Interviewer: The target is the regulatory protein RecX, from bacteria. All the structures discussed here are computer models, and every verdict on binding is inferred from them; nothing has been measured.
Target sequence: MATDLYSRLMNYAFNALSRRALTEFEMRDKLLKRYAKIQGSSGSTSELSVDQDIIADVCSRLRELNLINDEKYLENFISTKTNLQAIGKFGVFNKLRGKGISKEIFDRVWESSDISESAILDRACEDFERKKGAINGSQKQKERLMRYLAARGLPPALIYKKIREGLQEE
Starting binder sequence: MEDAIDRVREKIKEADLDDSDERLLDNFVEFLEDHPEFYSDYYALFEPAFKKETDPEYILENLLEFAKAVMEDAQ

Co-folded model of the target and the binder:
Amino acid sequence: MATDLYSRLMNYAFNALSRRALTEFEMRDKLLKRYAKIQGSSGSTSELSVDQDIIADVCSRLRELNLINDEKYLENFISTKTNLQAIGKFGVFNKLRGKGISKEIFDRVWESSDISESAILDRACEDFERKKGAINGSQKQKERLMRYLAARGLPPALIYKKIREGLQEE
Amino acid sequence: MEDAIDRVREKIKEADLDDSDERLLDNFVEFLEDHPEFYSDYYALFEPAFKKETDPEYILENLLEFAKAVMEDAQ
């Protein structure tokens, strides 16, 4: 009885995780939807009848097996976004919307990652020149660069200082 | 000009700032009124964030850091 439902949810979780890494929030969401389908096929439906204890038990087991680890998920996510896509701290946090990552956990993992947003900004400037052409120092191009960098979630103060110091010195 | 200053004032209302941060933002608003050349820089840097309806705490933190940098340069 409980073993059957638990086993079905565990097997569902294993299949989902074989396709990609998931946060605990993403896994809980998938398990809730699967639970509702199982209960609907048995002729019982209610939003208030979801057994949160069995969902929590499945998630707890997945954590014990190291199949879900939000901090490791974050470390990889941050590394990919900053190193490969030149996205700043707040841009990375915005991309985690809907994944159930608290600002507290994000800030802790970010700080432990020892990331230089100045280095990210330099890479983003190189990306801009490659995609949009050489920067000629005009006020219009300065504003285009500022908008590009701000859209990538880089800090406005850092962008301001970079532009003031370098791209208009000619 | 009024729209960008109104956005700053709206973010101040959303936050329970300490007296030091509130004074900084008040001084920054006065600074922008007196220095229209920085107005376009402010708009270029913050328009993308305001357009995305990014978390108010994120916007406020960036406004405070930007205001500090600009006011330091004005000295």
The first trial changes the binder's D73, near the end of helix 4. Is binding gained or reduced with D73->I?

Designer: Reduced, by prediction, so the starting design remains the current lead. The binder's D73 hydrogen-bonds to the target's Y160 and forms a salt bridge with the target's R164. Isoleucine still touches Y160 but has neither polar link. My inference is that losing the charge opposite R164 costs more than the added grease returns, even though the binder's Y58 picks up new contacts with the target's F93, K103 and D107.

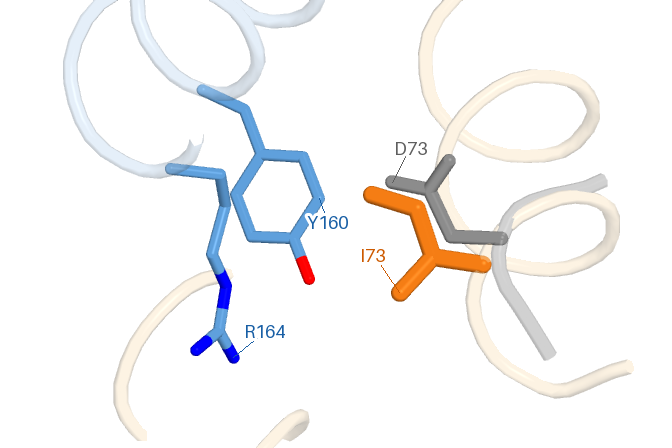
D73->I beside the target's Y160 and R164, with the old side chain in gray, the new one in orange and the target's residues in blue. These views use one predicted model apiece and draw its polar contacts as dashes; the discussion ignores those that don't recur across predictions.

Interviewer: Next is A49, in helix 3. Is A49->M a favourable change for binding the target?

Designer: Yes, favourable, according to the models, and the mutation is carried forward as the current lead. The small alanine has no steady contact with the target. Methionine reaches the target's F90 and P156 and rests against both. The likely reason is that a longer, greasy side chain suits these two nonpolar neighbours. The binder's Y58 also gains a contact with the target's K103.

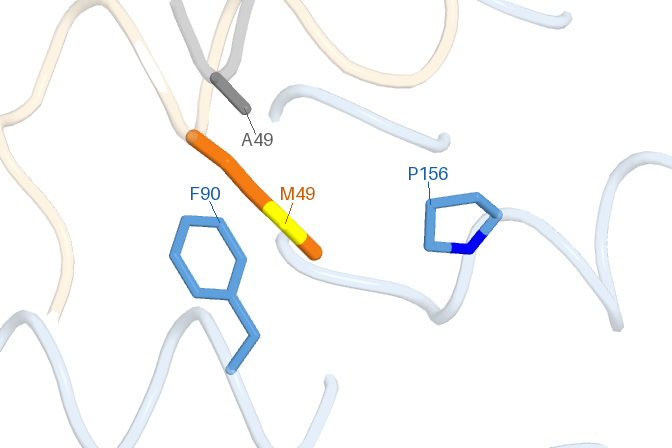
A49->M with the target's F90 and P156.

Interviewer: On that new lead, the trial moves to helix 4. Is it true that E61->S would leave binding to the target unaffected?

Designer: Yes, essentially unaffected, as far as the predictions can tell, and the current lead stays. In the starting model, E61 pairs with the target's K103, but in the current lead it holds no steady contact. Serine holds none either. With nothing lost at this position, a flat result is understandable. One side effect is that the binder's D41 no longer sits near the target's E143, which carries the same negative charge.

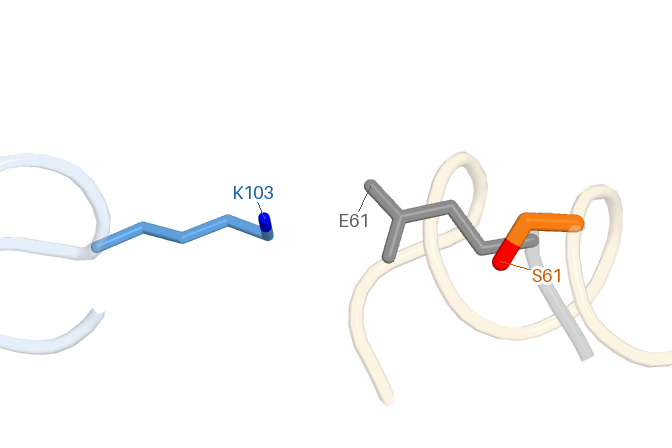
E61->S and the target's K103.

Interviewer: D41 itself comes next, in helix 3. Is binding gained or reduced with D41->E?

Designer: Gained, in the predictions, and D41->E joins A49->M in the current lead. The contacts don't readily explain it. The aspartate has a salt bridge with the target's K142, touches the target's M146 and lies close to the like-charged E143. In this model the glutamate keeps only the M146 contact, and the binder's A44 and E47 both lose their contacts with the target's R147. The one visible relief is that the crowding of negative charge near E143 is gone, which may help.

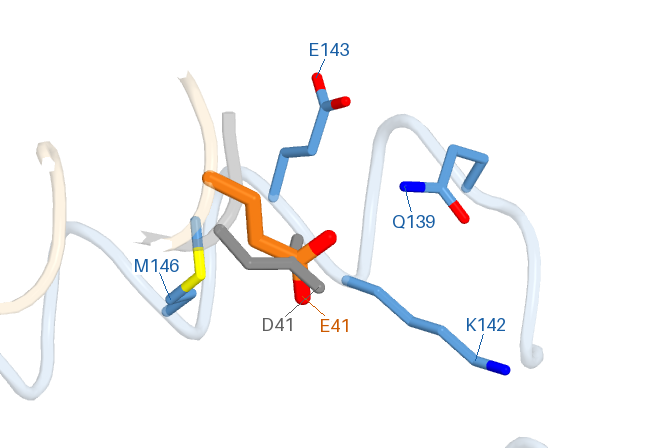
D41->E among the target's Q139, K142, E143 and M146.

Interviewer: Back to helix 4. Would N62->Q be favourable for binding?

Designer: Neutral, by prediction: neither favourable nor harmful, so the current lead is kept. Both the asparagine and the longer glutamine rest against the target's P156. Elsewhere, the binder's E41 gains a hydrogen bond to the target's Q139, while E57 loses its salt bridge with the target's K103 and K52 loses a backbone hydrogen bond to R97. These gains and losses may roughly cancel.

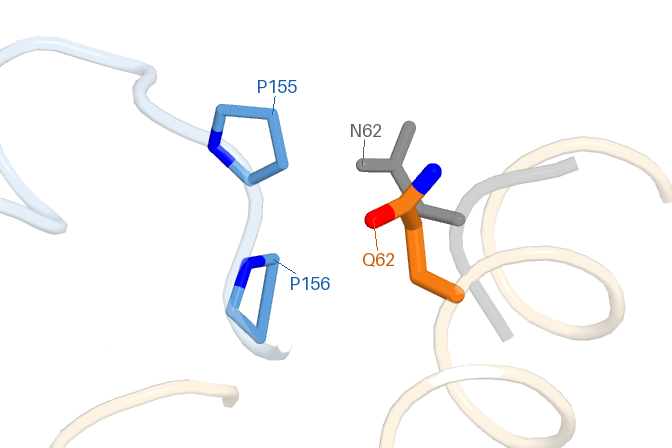
N62->Q by the target's P155 and P156.

Interviewer: D55 lies in the loop joining helices 3 and 4. Is it true that D55->P would leave binding unaffected?

Designer: Yes, the predicted binding is essentially unaffected, and the current lead stands. D55 touches the target's K103. Proline keeps that contact and adds one with the target's F93, but the backbone hydrogen bond from the binder's K52 to the target's R97 disappears. The extra nonpolar contact may simply be offset by that loss.

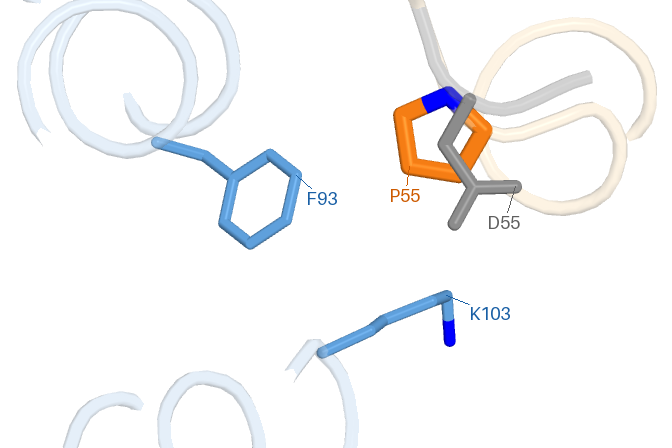
D55->P near the target's F93 and K103.

Interviewer: What about K52, at the end of helix 3? Is binding gained or reduced with K52->R?

Designer: Neither; the modelled binding is unchanged, and so is the current lead. The hydrogen bond from this residue's backbone to the target's R97 survives, as it can when only the side chain changes. Arginine's side chain also reaches the target's F90 and N94. Against that, the binder's E57 gives up its salt bridge with K103, and Y58 gives up F93. Since both versions carry a positive charge, a small net effect is plausible.

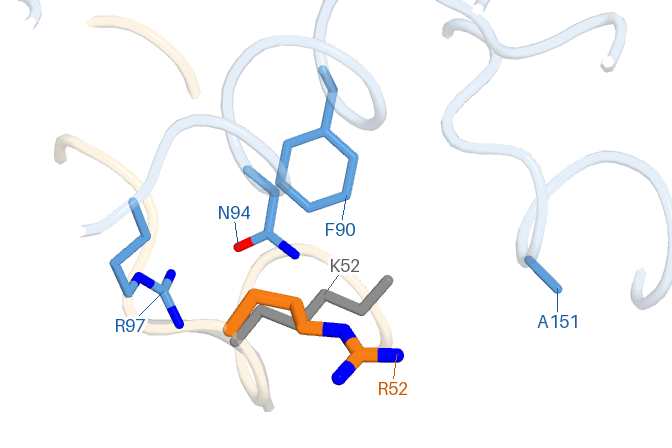
K52->R with the target's F90, N94, R97 and A151.

Interviewer: Y58 sits at the start of helix 4. Would Y58->E be a favourable change?

Designer: No, unfavourable, and by a wide margin in the predictions. The current lead is unchanged. The tyrosine lies against the target's K89, F93, K103 and F106, and hydrogen-bonds to D107. With glutamate, the model no longer settles on a trustworthy bound arrangement, so there are no new contacts to compare. I infer that a charged side chain is a poor replacement for an aromatic ring beside two phenylalanines, and it also brings negative charge towards D107.

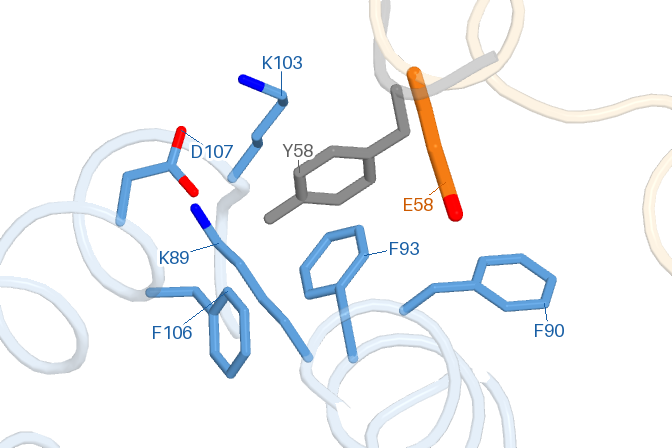
Y58->E, laid onto the earlier design's pose, around the target's K89, F90, F93, K103, F106 and D107.

Interviewer: The next trial returns to D73 with a large aromatic. Is it true that D73->W would leave binding unaffected?

Designer: No, binding is predicted to drop, and the current lead keeps its aspartate. Tryptophan still covers the target's Y160 and R164, but the hydrogen bond to Y160 and the salt bridge with R164 are gone. That matches the isoleucine result: contact alone doesn't seem to replace the polar, charged links.

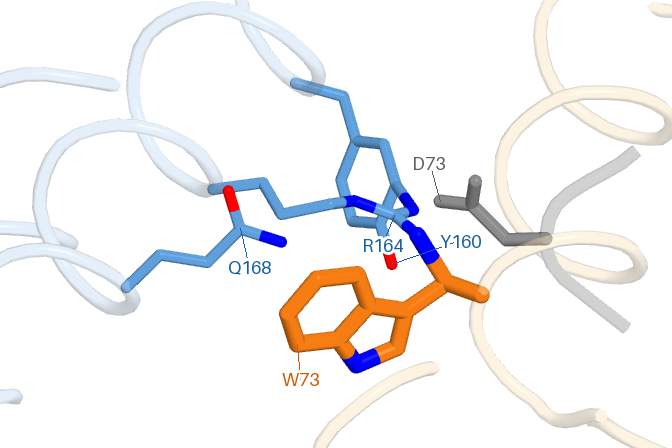
D73->W beside the target's Y160, R164 and Q168.

Interviewer: And D55 again, this time with a close relative. Is binding gained or reduced with D55->N?

Designer: Gained, the predictions say, so D55->N becomes part of the current lead, alongside A49->M and D41->E. The contacts give little reason for it. Aspartate and asparagine both touch the target's K103, and the change removes a negative charge that ought to suit that lysine. The binder's Y58 gains a contact with the target's D107, but the same gain came with proline at this position and brought no improvement.

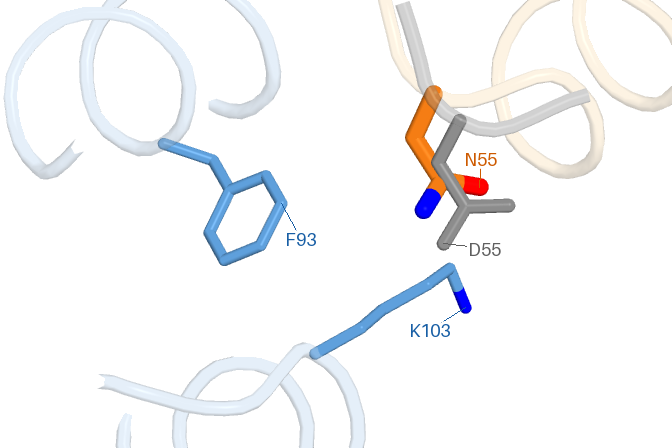
D55->N near the target's F93 and K103.

Interviewer: On this updated lead, the trial enlarges a small residue in helix 3. Is A44->L favourable for binding?

Designer: Neutral, as modelled, and the current lead stays. Alanine touches the target's R147, whereas leucine touches the target's E143 instead. One contact is exchanged for another, and a greasy side chain has little to gain from a charged neighbour, which may be why the extra size goes unrewarded.

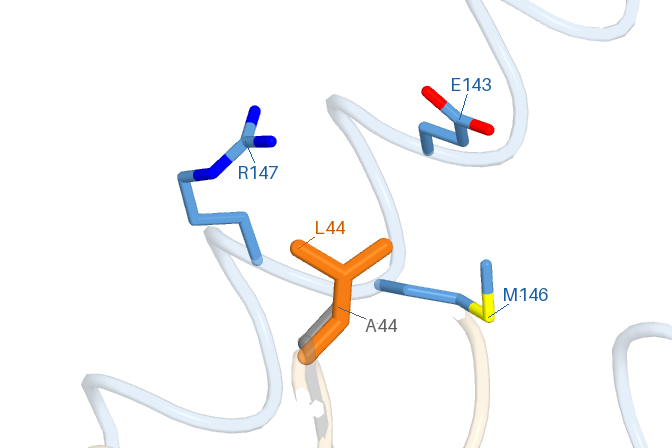
A44->L facing the target's E143, M146 and R147.

Interviewer: N62->Q is now tried again, on a lead that contains D55->N. Is it true that it would still leave binding unaffected?

Designer: No, this time binding is expected to drop, and the asparagine stays in the current lead. Residue 62 touches the target's P156 either way. The losses are nearby: the binder's T54 no longer hydrogen-bonds to the target's N94, and E57 loses its contact and salt bridge with K103. That salt bridge also vanished in the earlier, neutral trial of this mutation, so it can't explain the drop alone. The cause remains unclear.

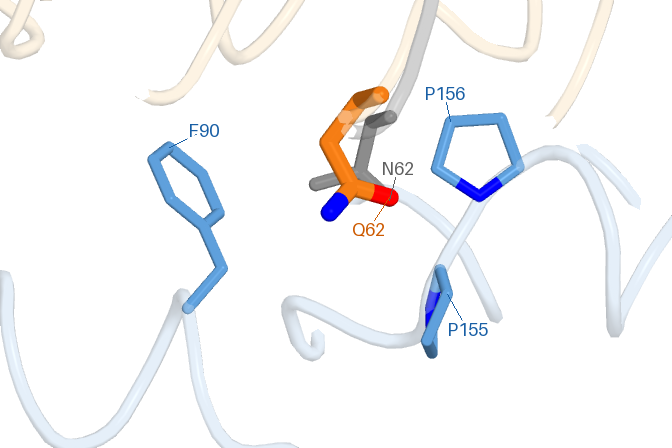
N62->Q, in the updated lead, by the target's F90, P155 and P156.

Interviewer: One turn further along helix 4 is F66. Is binding gained or reduced with F66->L?

Designer: Neither; it's predicted to be unchanged, and the current lead remains. Phenylalanine touches the target's P156, A157 and Y160. Leucine keeps P156 and Y160 and lets go of A157. Both side chains are nonpolar, which probably suffices for this greasy patch.

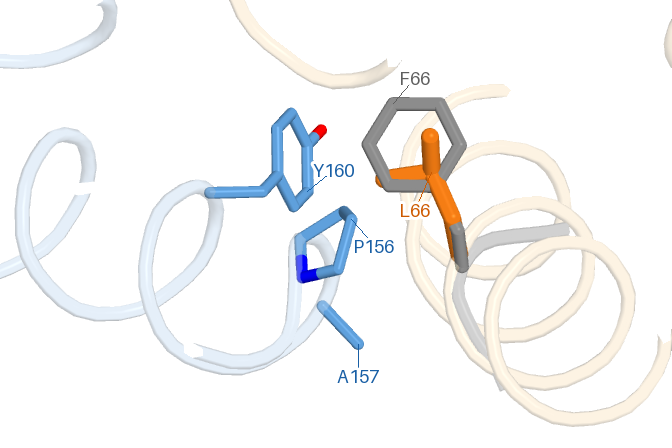
F66->L against the target's P156, A157 and Y160.

Interviewer: Y58->E also gets a second trial, on the updated lead. Is it a favourable change here?

Designer: No, unfavourable, with another large predicted loss, so the current lead keeps its tyrosine. In this lead, Y58 touches the target's K89, F90, F93, K103, F106 and D107, and hydrogen-bonds to D107. Once more the glutamate version yields no bound model worth relying on. The same inference applies: a charge can't stand in for the aromatic ring here.

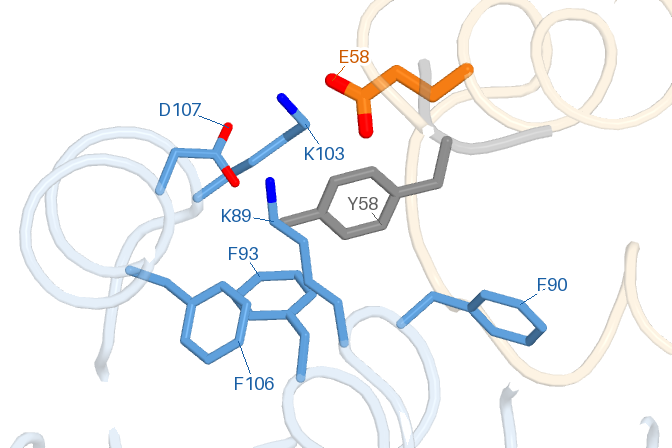
Y58->E in the updated lead, laid onto the earlier pose, around the target's K89, F90, F93, K103, F106 and D107.

Interviewer: P48 is in helix 3. Is it true that P48->D would leave binding to the target unaffected?

Designer: Yes, essentially unaffected in the predictions, and the current lead holds. Proline touches the target's A150 and A151; aspartate keeps only A150. The binder's Y42 gains contacts with the target's M146 and I163, while L45 and F46 both leave P156. The surrounding contacts rearrange, and the gains may balance the losses.

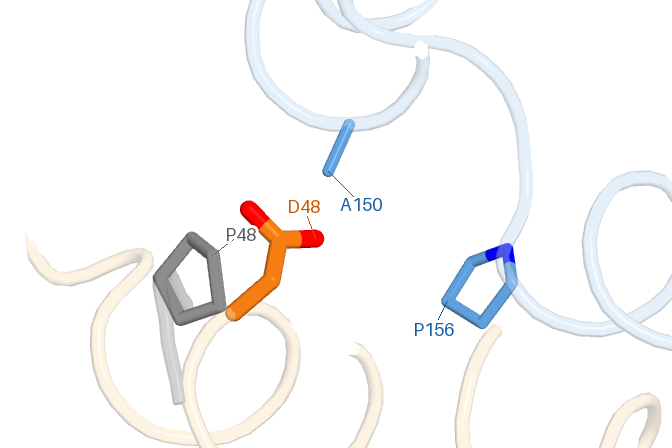
P48->D with the target's A150 and P156, the old binder laid onto the new pose.

Interviewer: And a greasy side chain at the same place: is binding gained or reduced with P48->I?

Designer: Neither; the computed binding is unchanged, and the current lead stays. Isoleucine also keeps A150 and loses A151, and again L45 and F46 leave P156 while Y42 reaches I163. Since a charged and a nonpolar residue give the same flat result, side-chain polarity seems to matter little here.

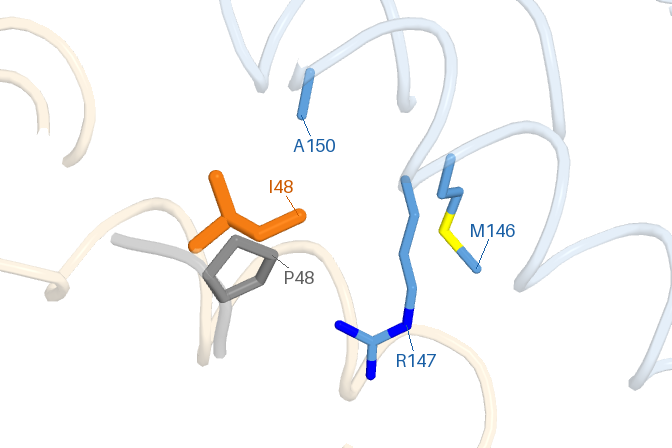
P48->I with the target's M146, R147 and A150, the old binder laid onto the new pose.

Interviewer: T54 is in the loop before helix 4. Is T54->M favourable for binding?

Designer: Neutral, by prediction, so the current lead is retained. Threonine touches the target's F90 and hydrogen-bonds to N94. Methionine still touches F90 but loses the hydrogen bond. Its greasy character suits F90, which may make up for the lost polar link.

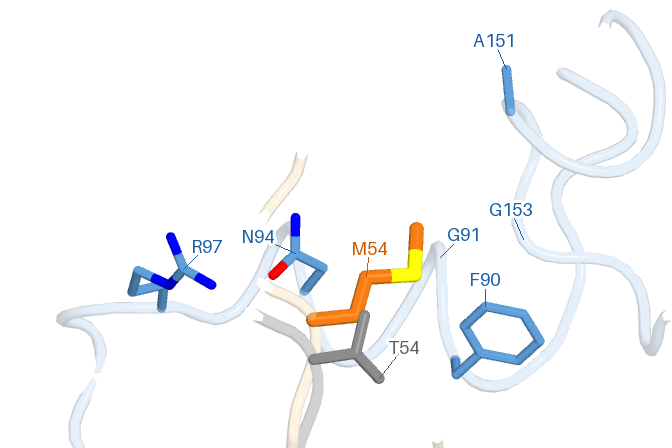
T54->M around the target's F90, G91, N94, R97, A151 and G153.

Interviewer: Which design leads overall, now that the trials are done?

Designer: The one carrying A49->M/D41->E/D55->N. It is predicted to bind far better than the starting design, and its modelled interface is a confident one. In this final model, E41 does form a salt bridge with the target's K142.
Final binder sequence: MEDAIDRVREKIKEADLDDSDERLLDNFVEFLEDHPEFYSEYYALFEPMFKKETNPEYILENLLEFAKAVMEDAQ

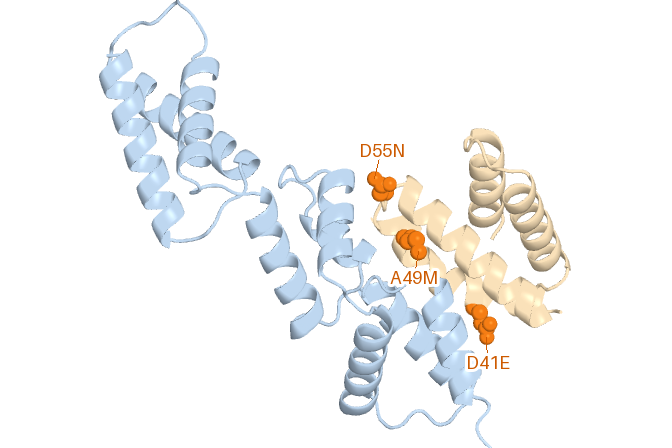
The whole final complex, with the target in pale blue, the binder in pale orange and the side chains that differ from the start as orange spheres.

Interviewer: So what does this target want from a binder?

Designer: The predictions favor an aromatic side chain at position 58, set among the target's F90, F93 and F106, with a hydrogen bond to D107. Glutamate fails badly there in both trials, though no other replacement was tried. Position 49 favors a long, nonpolar side chain that reaches F90 and P156. Position 73 favors aspartate, facing Y160 and R164: isoleucine and tryptophan both do worse. The final model shows its hydrogen bond to Y160 but not the salt bridge, so the exact value of each is uncertain.

Position 41 favors glutamate over aspartate, and position 55 favors asparagine over aspartate or proline, but the contacts explain neither preference well. At 62, asparagine is the safer choice, because glutamine is neutral in one lead and harmful in another.

Other places are more forgiving. Position 66 accepts phenylalanine or leucine, 52 accepts lysine or arginine, and the changes tried at 44, 48, 54 and 61 make no clear difference. The binder's L45, F46, A69 and V70 also line the nonpolar surface around M146, P156, I159 and Y160, but they were never varied, so their importance is only suggested by their contacts.

What the predictions advise against is putting a charge in the aromatic pocket at 58, or trading the aspartate at 73 for bulk. They also caution against counting contacts as proof: several mutations here add new ones without any predicted gain.